User: One glutamate on a helix of this target, a WHG domain-containing protein from Actinomycetes, takes hydrogen bonds from three consecutive residues of a nanobody. What surrounds it?

The target: MDATYATPGTPYERILKAAEAYVRFAAERPHQFRLLADPPNEPGALPGVADLVERHNDKLAAAINDGIADGTINPHLDPTTTATVLWAAMNGVLALHWRADRLRTDDTQVRGFVAAMTELVSAGLRRR

The starting nanobody, numbered sequentially: EVQLVESGGGLVQAGGSLRLSCVASGITLSFLYTAWYRQPPGNERDWVATIIATKTYYADSVKGRFTVSRDNAKNTLYLQMNSLEPEDTATYYCWDLFADIWGQGTLVTVSS

Modelled complex:
């Protein structure tokens, strides 16, 4: 268990690195993140946004698939579905920072929620 | 410029304690994955301890004696080393998932 998390280059490490890169993107490029997370209702208004999301989710799905192949991730998970769920959940957590009401979170709270989500995801990905 | 700077090493008697620090500049330390490694003289780099999110993990050889922690306000990773043994003699390095770089290290020498 502990050795799996300690080895650089593991599928789980790739998932964590992708998640952190996305969090830093949201913090460093907040206007781009908001368009990505809540795009205009017009079809085709932001075609580059879809490409960015697809590439991000492909990296997540590939890491999940590799973890299934090496026995560290639950083989009953569908890699594509799981990647989409993880991406959608991250968007929900990050978007709390831009709410206009009392539910708005500050940077410290957002990091705490991302850390908590990481722990939940780790438990859900683990092979039983 | 992105840098990780380890400090706090030195000569200590067996059974003693040291606290190592790793300060990051030019980048915020990963809040999801940071680690300590060590390289004993003439040997390969070995894993020591890792923080993943809020959980800590330790190599069996240091479990119960070493504690890793992080201070986000100071952008600093710590390694508290207690009950030091001569086998702990090494250059200690911090590593950060996001920066993917090593510092210059800090030497710890444990004499018997």
């Amino acid at each position: 268990m502990d050795a799996t998390y300690a080895t650089p280059g593991t599928p789980y490490e790739r998932i964590l690195k992708a998640a952190e890169a996305y969090v830093r993107f949201a913090a460093e490029r907040p206007h781009q993140f908001r368009l990505l997370a809540d795009p205009p209702n017009e079809p085709g208004a932001l075609p580059g946004v879809a490409d960015l999301v697809e590439r991000h989710n492909d990296k997540l799905a590939a890491a999940i698939n590799d973890g299934i192949a090496d026995g560290t991730i639950n083989p009953h998970l569908d890699p594509t579905t799981t990647a989409t769920v993880l991406w959608a959940a991250m968007n929900g957590v990050l978007a709390l920072h831009w709410r206009a009401d009392r539910l708005r979170t500050d940077d410290t709270q957002v990091r705490g929620f991302v850390a908590a989500m990481t722990e939940l995801v780790s438990a859900g990905l683990r092979r039983r | 410029e992105v840098q990780l700077v380890e400090s706090g090493g030195g000569l200590v008697q067996a059974g003693g304690s040291l606290r190592l620090s790793c300060v990051a500049s030019g980048i915020t330390l990963s809040f999801l994955y940071t680690a300590w490694y060590r390289q004993p003289p003439g040997n390969e780099r070995d894993w020591v301890a890792t923080i993943i999110a809020t959980k800590t993990y330790y190599a069996d050889s240091v479990k119960g004696r070493f504690t890793v922690s992080r201070d986000n306000a100071k952008n600093t990773l710590y390694l508290q080393m207690n009950s030091l043994e001569p086998e702990d003699t090494a250059t200690y390095y911090c590593w950060d998932l996001f920066a993917d770089i090593w510092g210059q290290g800090t030497l710890v020498t444990v004499s018997s």

Expert: That is the target's Glu20, held by the side chain of binder Ser30 and the backbones of Phe31 and Leu32, all in CDR1. CDR2 lies against target Tyr5 and Ala115, and CDR3 against Lys17 and Arg24. Every structure and outcome here is computed rather than measured. Each step mutates the reference, the best binder so far.

User: Do Tyr33 to Leu in CDR1 and Ala53 to Tyr in CDR2 improve affinity?

Expert: Yes, predicted affinity is better, so this becomes the reference. Ala53 touches target Ala115 and Thr118, whereas Tyr53 lies across Arg111, Gly112 and Ala115. Leu33 gives up a hydrogen bond to target Tyr5's backbone and only grazes Ala6 and Leu16. The pose shifts, and neither mutation can be credited alone.

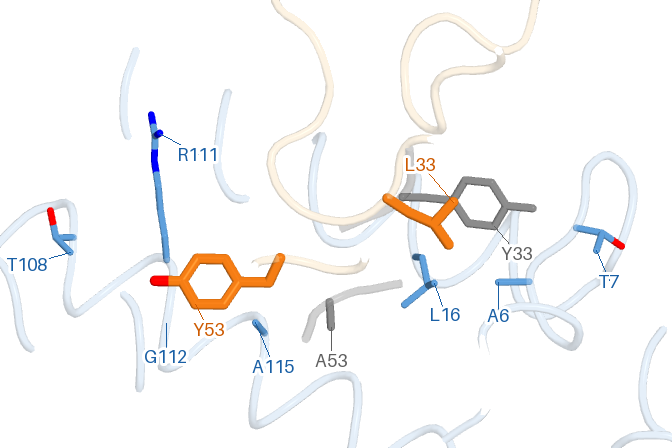
Tyr33 to Leu and Ala53 to Tyr near target Leu16, Arg111 and Ala115, with old side chains gray, new ones orange and target residues blue. Dashes in these pictures mark polar contacts in a single prediction; only those that persist from model to model count as bonds in the text.

User: Better, worse or a tie for Leu32 to Ile with Tyr53 to Glu?

Expert: Far worse, by prediction. Leu32 rests on target Glu20, Ala115 and Thr118, but the variant has no dependable placement. Branching near the CDR1 backbone or losing the ring could be responsible.

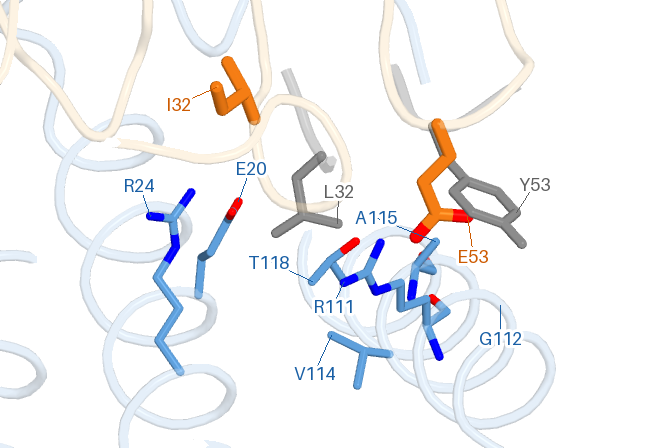
Leu32 to Ile and Tyr53 to Glu, overlaid on the earlier pose, near target Glu20, Arg111 and Ala115.

User: Does Tyr53 to Val outperform the reference?

Expert: It is predicted to underperform badly. Valine keeps only target Ala115, and binder Leu32 loses its own contact there. Being hydrophobic is apparently not enough: the position seems to need a ring's reach over Arg111 and Gly112.

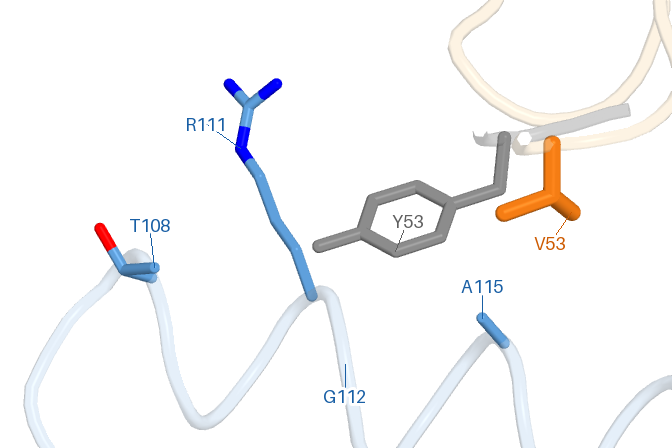
Tyr53 to Val beside target Arg111, Gly112 and Ala115.

User: Do Leu29 to Trp and Phe31 to Asp make a stronger binder?

Expert: No, a far weaker one is predicted, without a reliable pose. Leu29 only brushes the target, but Phe31 nestles against Glu20, Val23, Arg111 and Val114. Aspartate would plausibly forfeit that packing and repel Glu20, though tryptophan's bulk may also hurt.

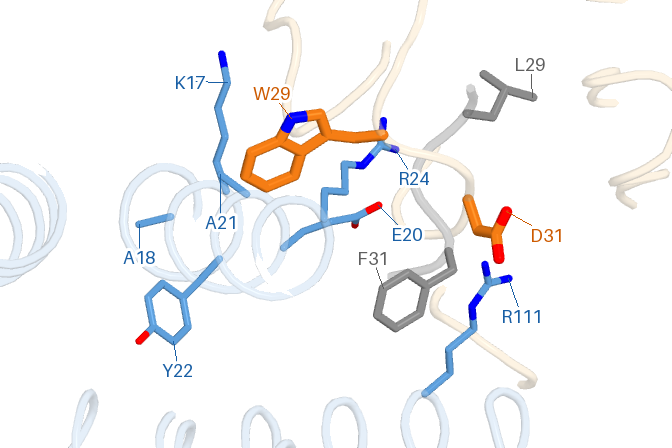
Leu29 to Trp and Phe31 to Asp, overlaid on the earlier pose, near target Glu20, Arg24 and Arg111.

User: Does Asp100 to Glu in CDR3 leave binding unchanged?

Expert: No, predicted binding goes up, and the mutation is kept. Both acids form a salt bridge with target Lys17, but aspartate also sits near the negative Glu13. The longer glutamate seems to escape that repulsion, and binder Phe98 gains contact with Lys17.

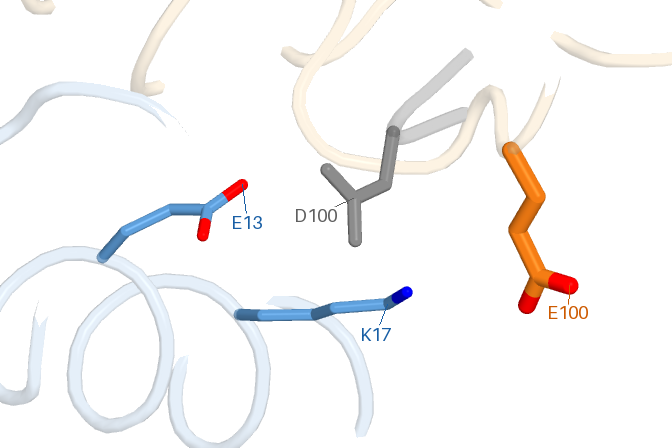
Asp100 to Glu beside target Glu13 and Lys17.

User: What's the likely effect of Thr34 to Asn in CDR1 with Phe98 to Leu in CDR3?

Expert: Likely a gain in binding, so both are carried forward. Neither residue at 34 makes lasting target contact. Leu98 keeps the ring's contacts with target Lys17, Glu20 and Arg24, dropping Ala21. Binder Tyr37 gains a hydrogen bond to target Tyr5's backbone, while Trp47 and Thr50 settle against that residue, so the benefit may be indirect.

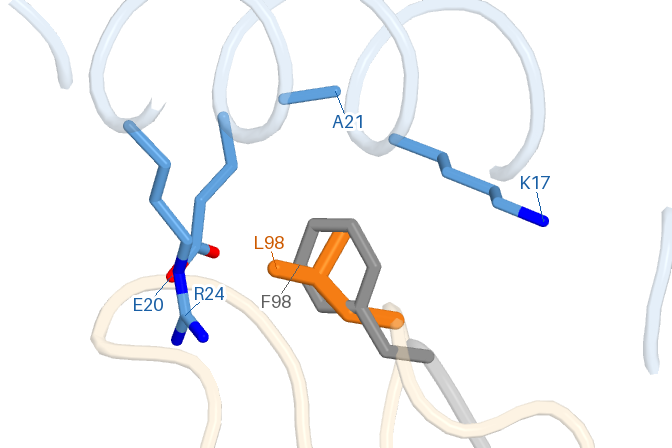
Phe98 to Leu among target Lys17, Glu20, Ala21 and Arg24.

User: Do Ser30 to Lys and Phe31 to Tyr give better affinity?

Expert: No, predicted affinity is much poorer, and the pose is uncertain. Lysine might seem to suit target Glu20, but it replaces serine's short hydrogen bond, while tyrosine brings a hydroxyl toward the nonpolar Val23 and Val114. Either could disturb the fit.

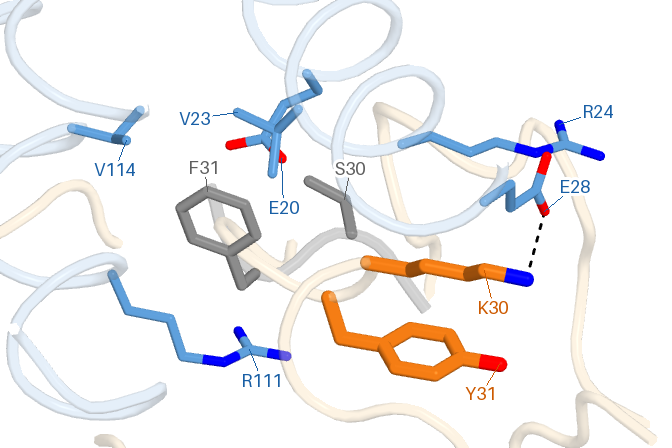
Ser30 to Lys and Phe31 to Tyr near target Glu20, Val23 and Val114.

User: How would you tag Ser30 to Tyr with Leu32 to Lys?

Expert: Much worse, as modelled, with no convincing complex. The serine hydrogen bond goes again, and Leu32, now against target Leu16 and Ala115, becomes a charge that probably suits those nonpolar neighbors poorly.

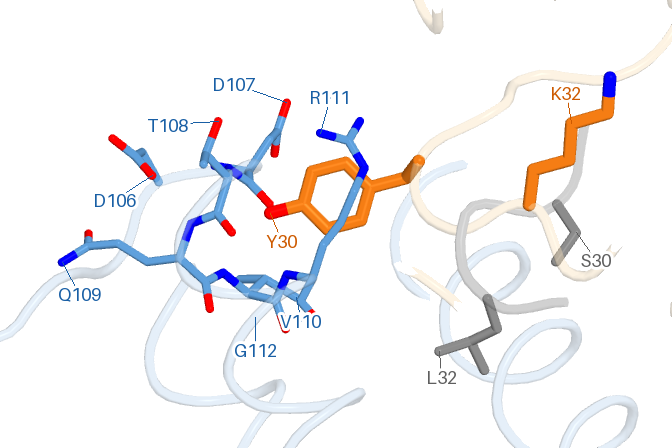
Ser30 to Tyr and Leu32 to Lys, overlaid on the earlier pose, with target Asp107, Thr108 and Arg111.

User: Do Leu29 to Val and Tyr53 to Lys beat the reference?

Expert: They are predicted to fall far short. No trustworthy pose emerges. Leu29's backbone now bonds to target Arg24, and valine might distort it; lysine would trade the ring for a positive charge beside target Arg111.

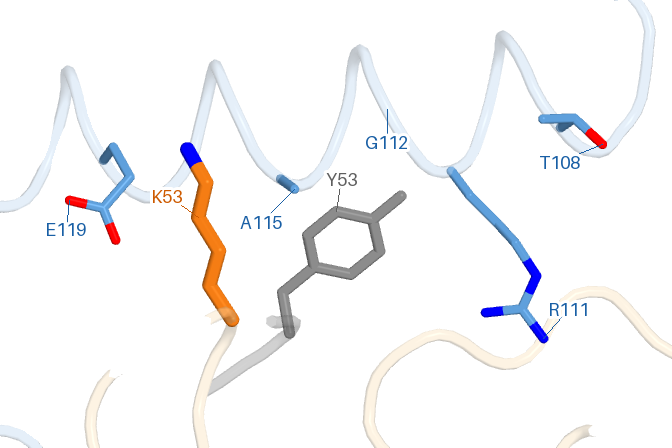
Tyr53 to Lys near target Arg111, Gly112 and Ala115.

User: Is the binder stronger with Ile52 to Tyr in CDR2 and Leu97 to Phe in CDR3?

Expert: No, much weaker in the prediction. Tyr52 keeps target Leu16 and leaves Tyr5, reaching Glu119 and hydrogen bonding to Thr118. Phe97 touches target Glu13, Leu16 and Lys17, as leucine does. Binder Leu32 and Leu33 each lose a contact, hinting at crowding, but the contacts don't fully explain the drop.

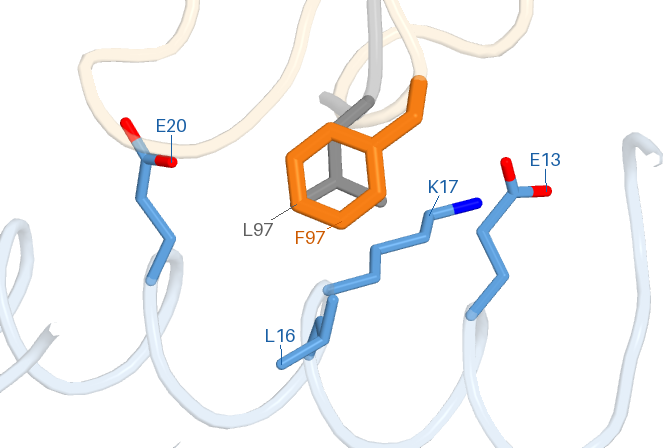
Leu97 to Phe against target Glu13, Leu16 and Lys17.

User: Does Ala59 to Asn in CDR2 leave binding as it is?

Expert: Yes, predicted binding is about unchanged, and the reference stays. Neither residue engages the target steadily.

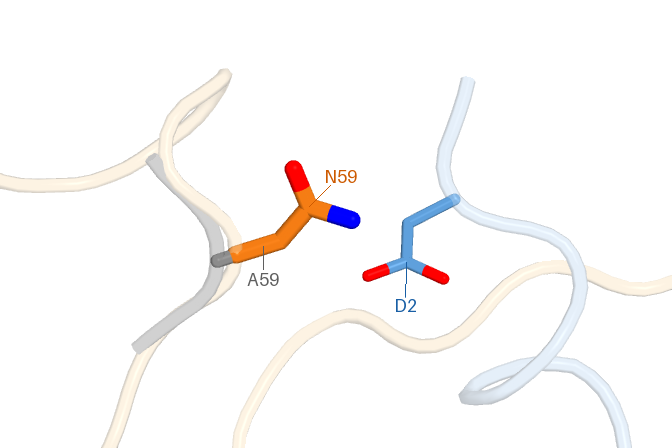
Ala59 to Asn near target Asp2.

User: What should I expect from Tyr57 to Asp in CDR2?

Expert: Likely no real change, so it isn't kept. Tyr57 leans on target Tyr5 and aspartate makes no lasting contact, suggesting that this packing adds little.

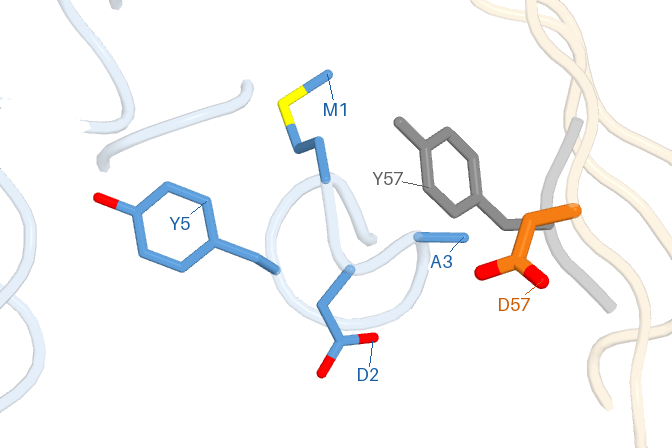
Tyr57 to Asp near target Asp2 and Tyr5.

User: Do Leu33 to Asp and Tyr53 to Glu raise affinity?

Expert: No, computed affinity falls sharply. Leu33 now lies against target Glu13 and Leu16; aspartate loses that packing and faces Glu13's like charge. Glu53 touches target Arg111 without forming a salt bridge and leaves Gly112. Both probably cost something.

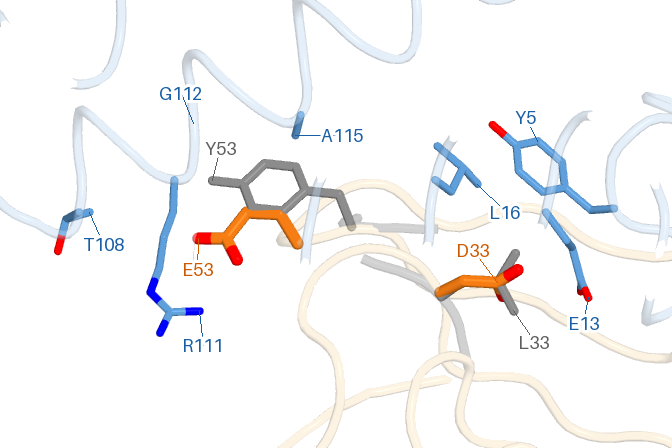
Leu33 to Asp and Tyr53 to Glu near target Glu13, Leu16 and Arg111.

User: Where do Ser30 to Arg and Ala59 to Arg rank?

Expert: Far worse, by prediction, with no settled pose. Since position 59 sits clear of the target, losing serine's bond to Glu20 is the likelier cause, though this is unproven.

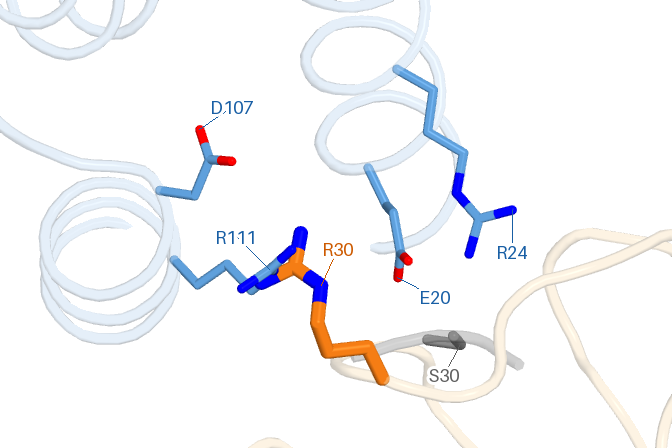
Ser30 to Arg, overlaid on the earlier pose, near target Glu20, Arg24 and Arg111.

User: Do Ser30 to Leu and Tyr57 to Trp outperform the reference?

Expert: They are predicted to do far worse, and the binder's placement is doubtful. Leucine's side chain cannot hydrogen bond to target Glu20, although a bulkier ring beside Tyr5 could also interfere.

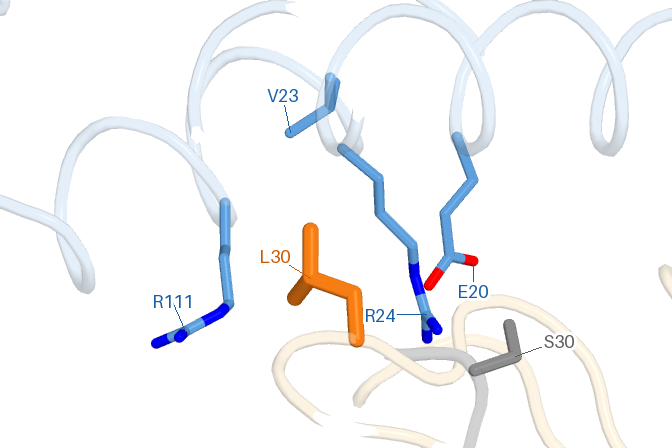
Ser30 to Leu, overlaid on the earlier pose, near target Glu20, Val23 and Arg24.

User: Does Tyr57 to Gly make a stronger binder?

Expert: No, predicted binding is about equivalent, and the reference stands. Glycine just skims target Asp2, and both it and binder Ile52 lose contact with Tyr5. Again the ring looks dispensable.

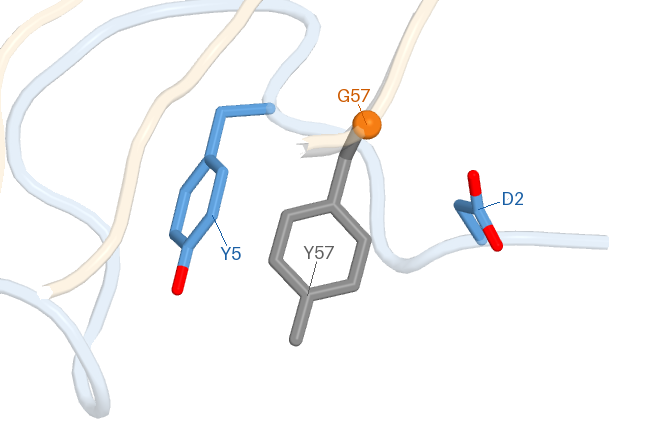
Tyr57 to Gly near target Asp2 and Tyr5.

User: Which design is best overall?

Expert: The one carrying Tyr33 to Leu, Thr34 to Asn, Ala53 to Tyr, Phe98 to Leu and Asp100 to Glu. It is predicted to bind far better than the start, with a confidently modelled interface.

Its sequence: EVQLVESGGGLVQAGGSLRLSCVASGITLSFLLNAWYRQPPGNERDWVATIIYTKTYYADSVKGRFTVSRDNAKNTLYLQMNSLEPEDTATYYCWDLLAEIWGQGTLVTVSS

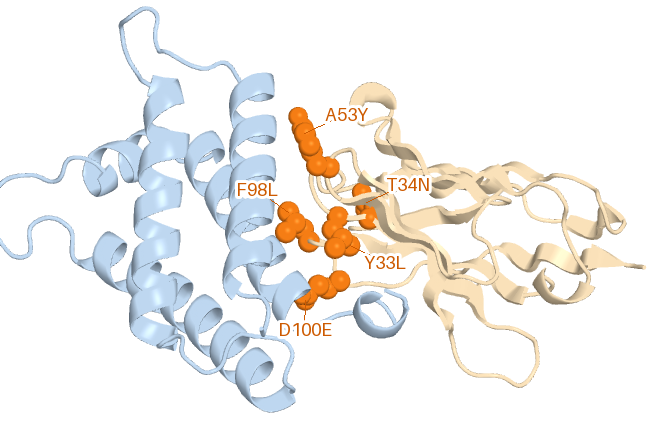
The final complex, target pale blue and binder pale orange, with side chains that differ from the start as orange spheres.

User: What does this target want from a binder?

Expert: The predictions favor a CDR1 that grips target Glu20 through the small polar Ser30 and the backbone of Phe31 and Leu32, whose nonpolar side chains cover Val23, Val114, Leu16 and Ala115. They favor tyrosine at binder position 53, spanning target Arg111 to Ala115, and glutamate at 100, pairing with Lys17 while clearing Glu13. The best design also has binder leucines at 33, 97 and 98 along the Glu20 helix, with Tyr37, Trp47 and Thr50 around target Tyr5. Binder positions 57 and 59 tolerate the single mutations tried.

They disfavor valine at 53. On the weaker evidence of paired mutations, they also argue against larger residues at 30, charges at 31 to 33 or 53, and rings at 52 and 97 together.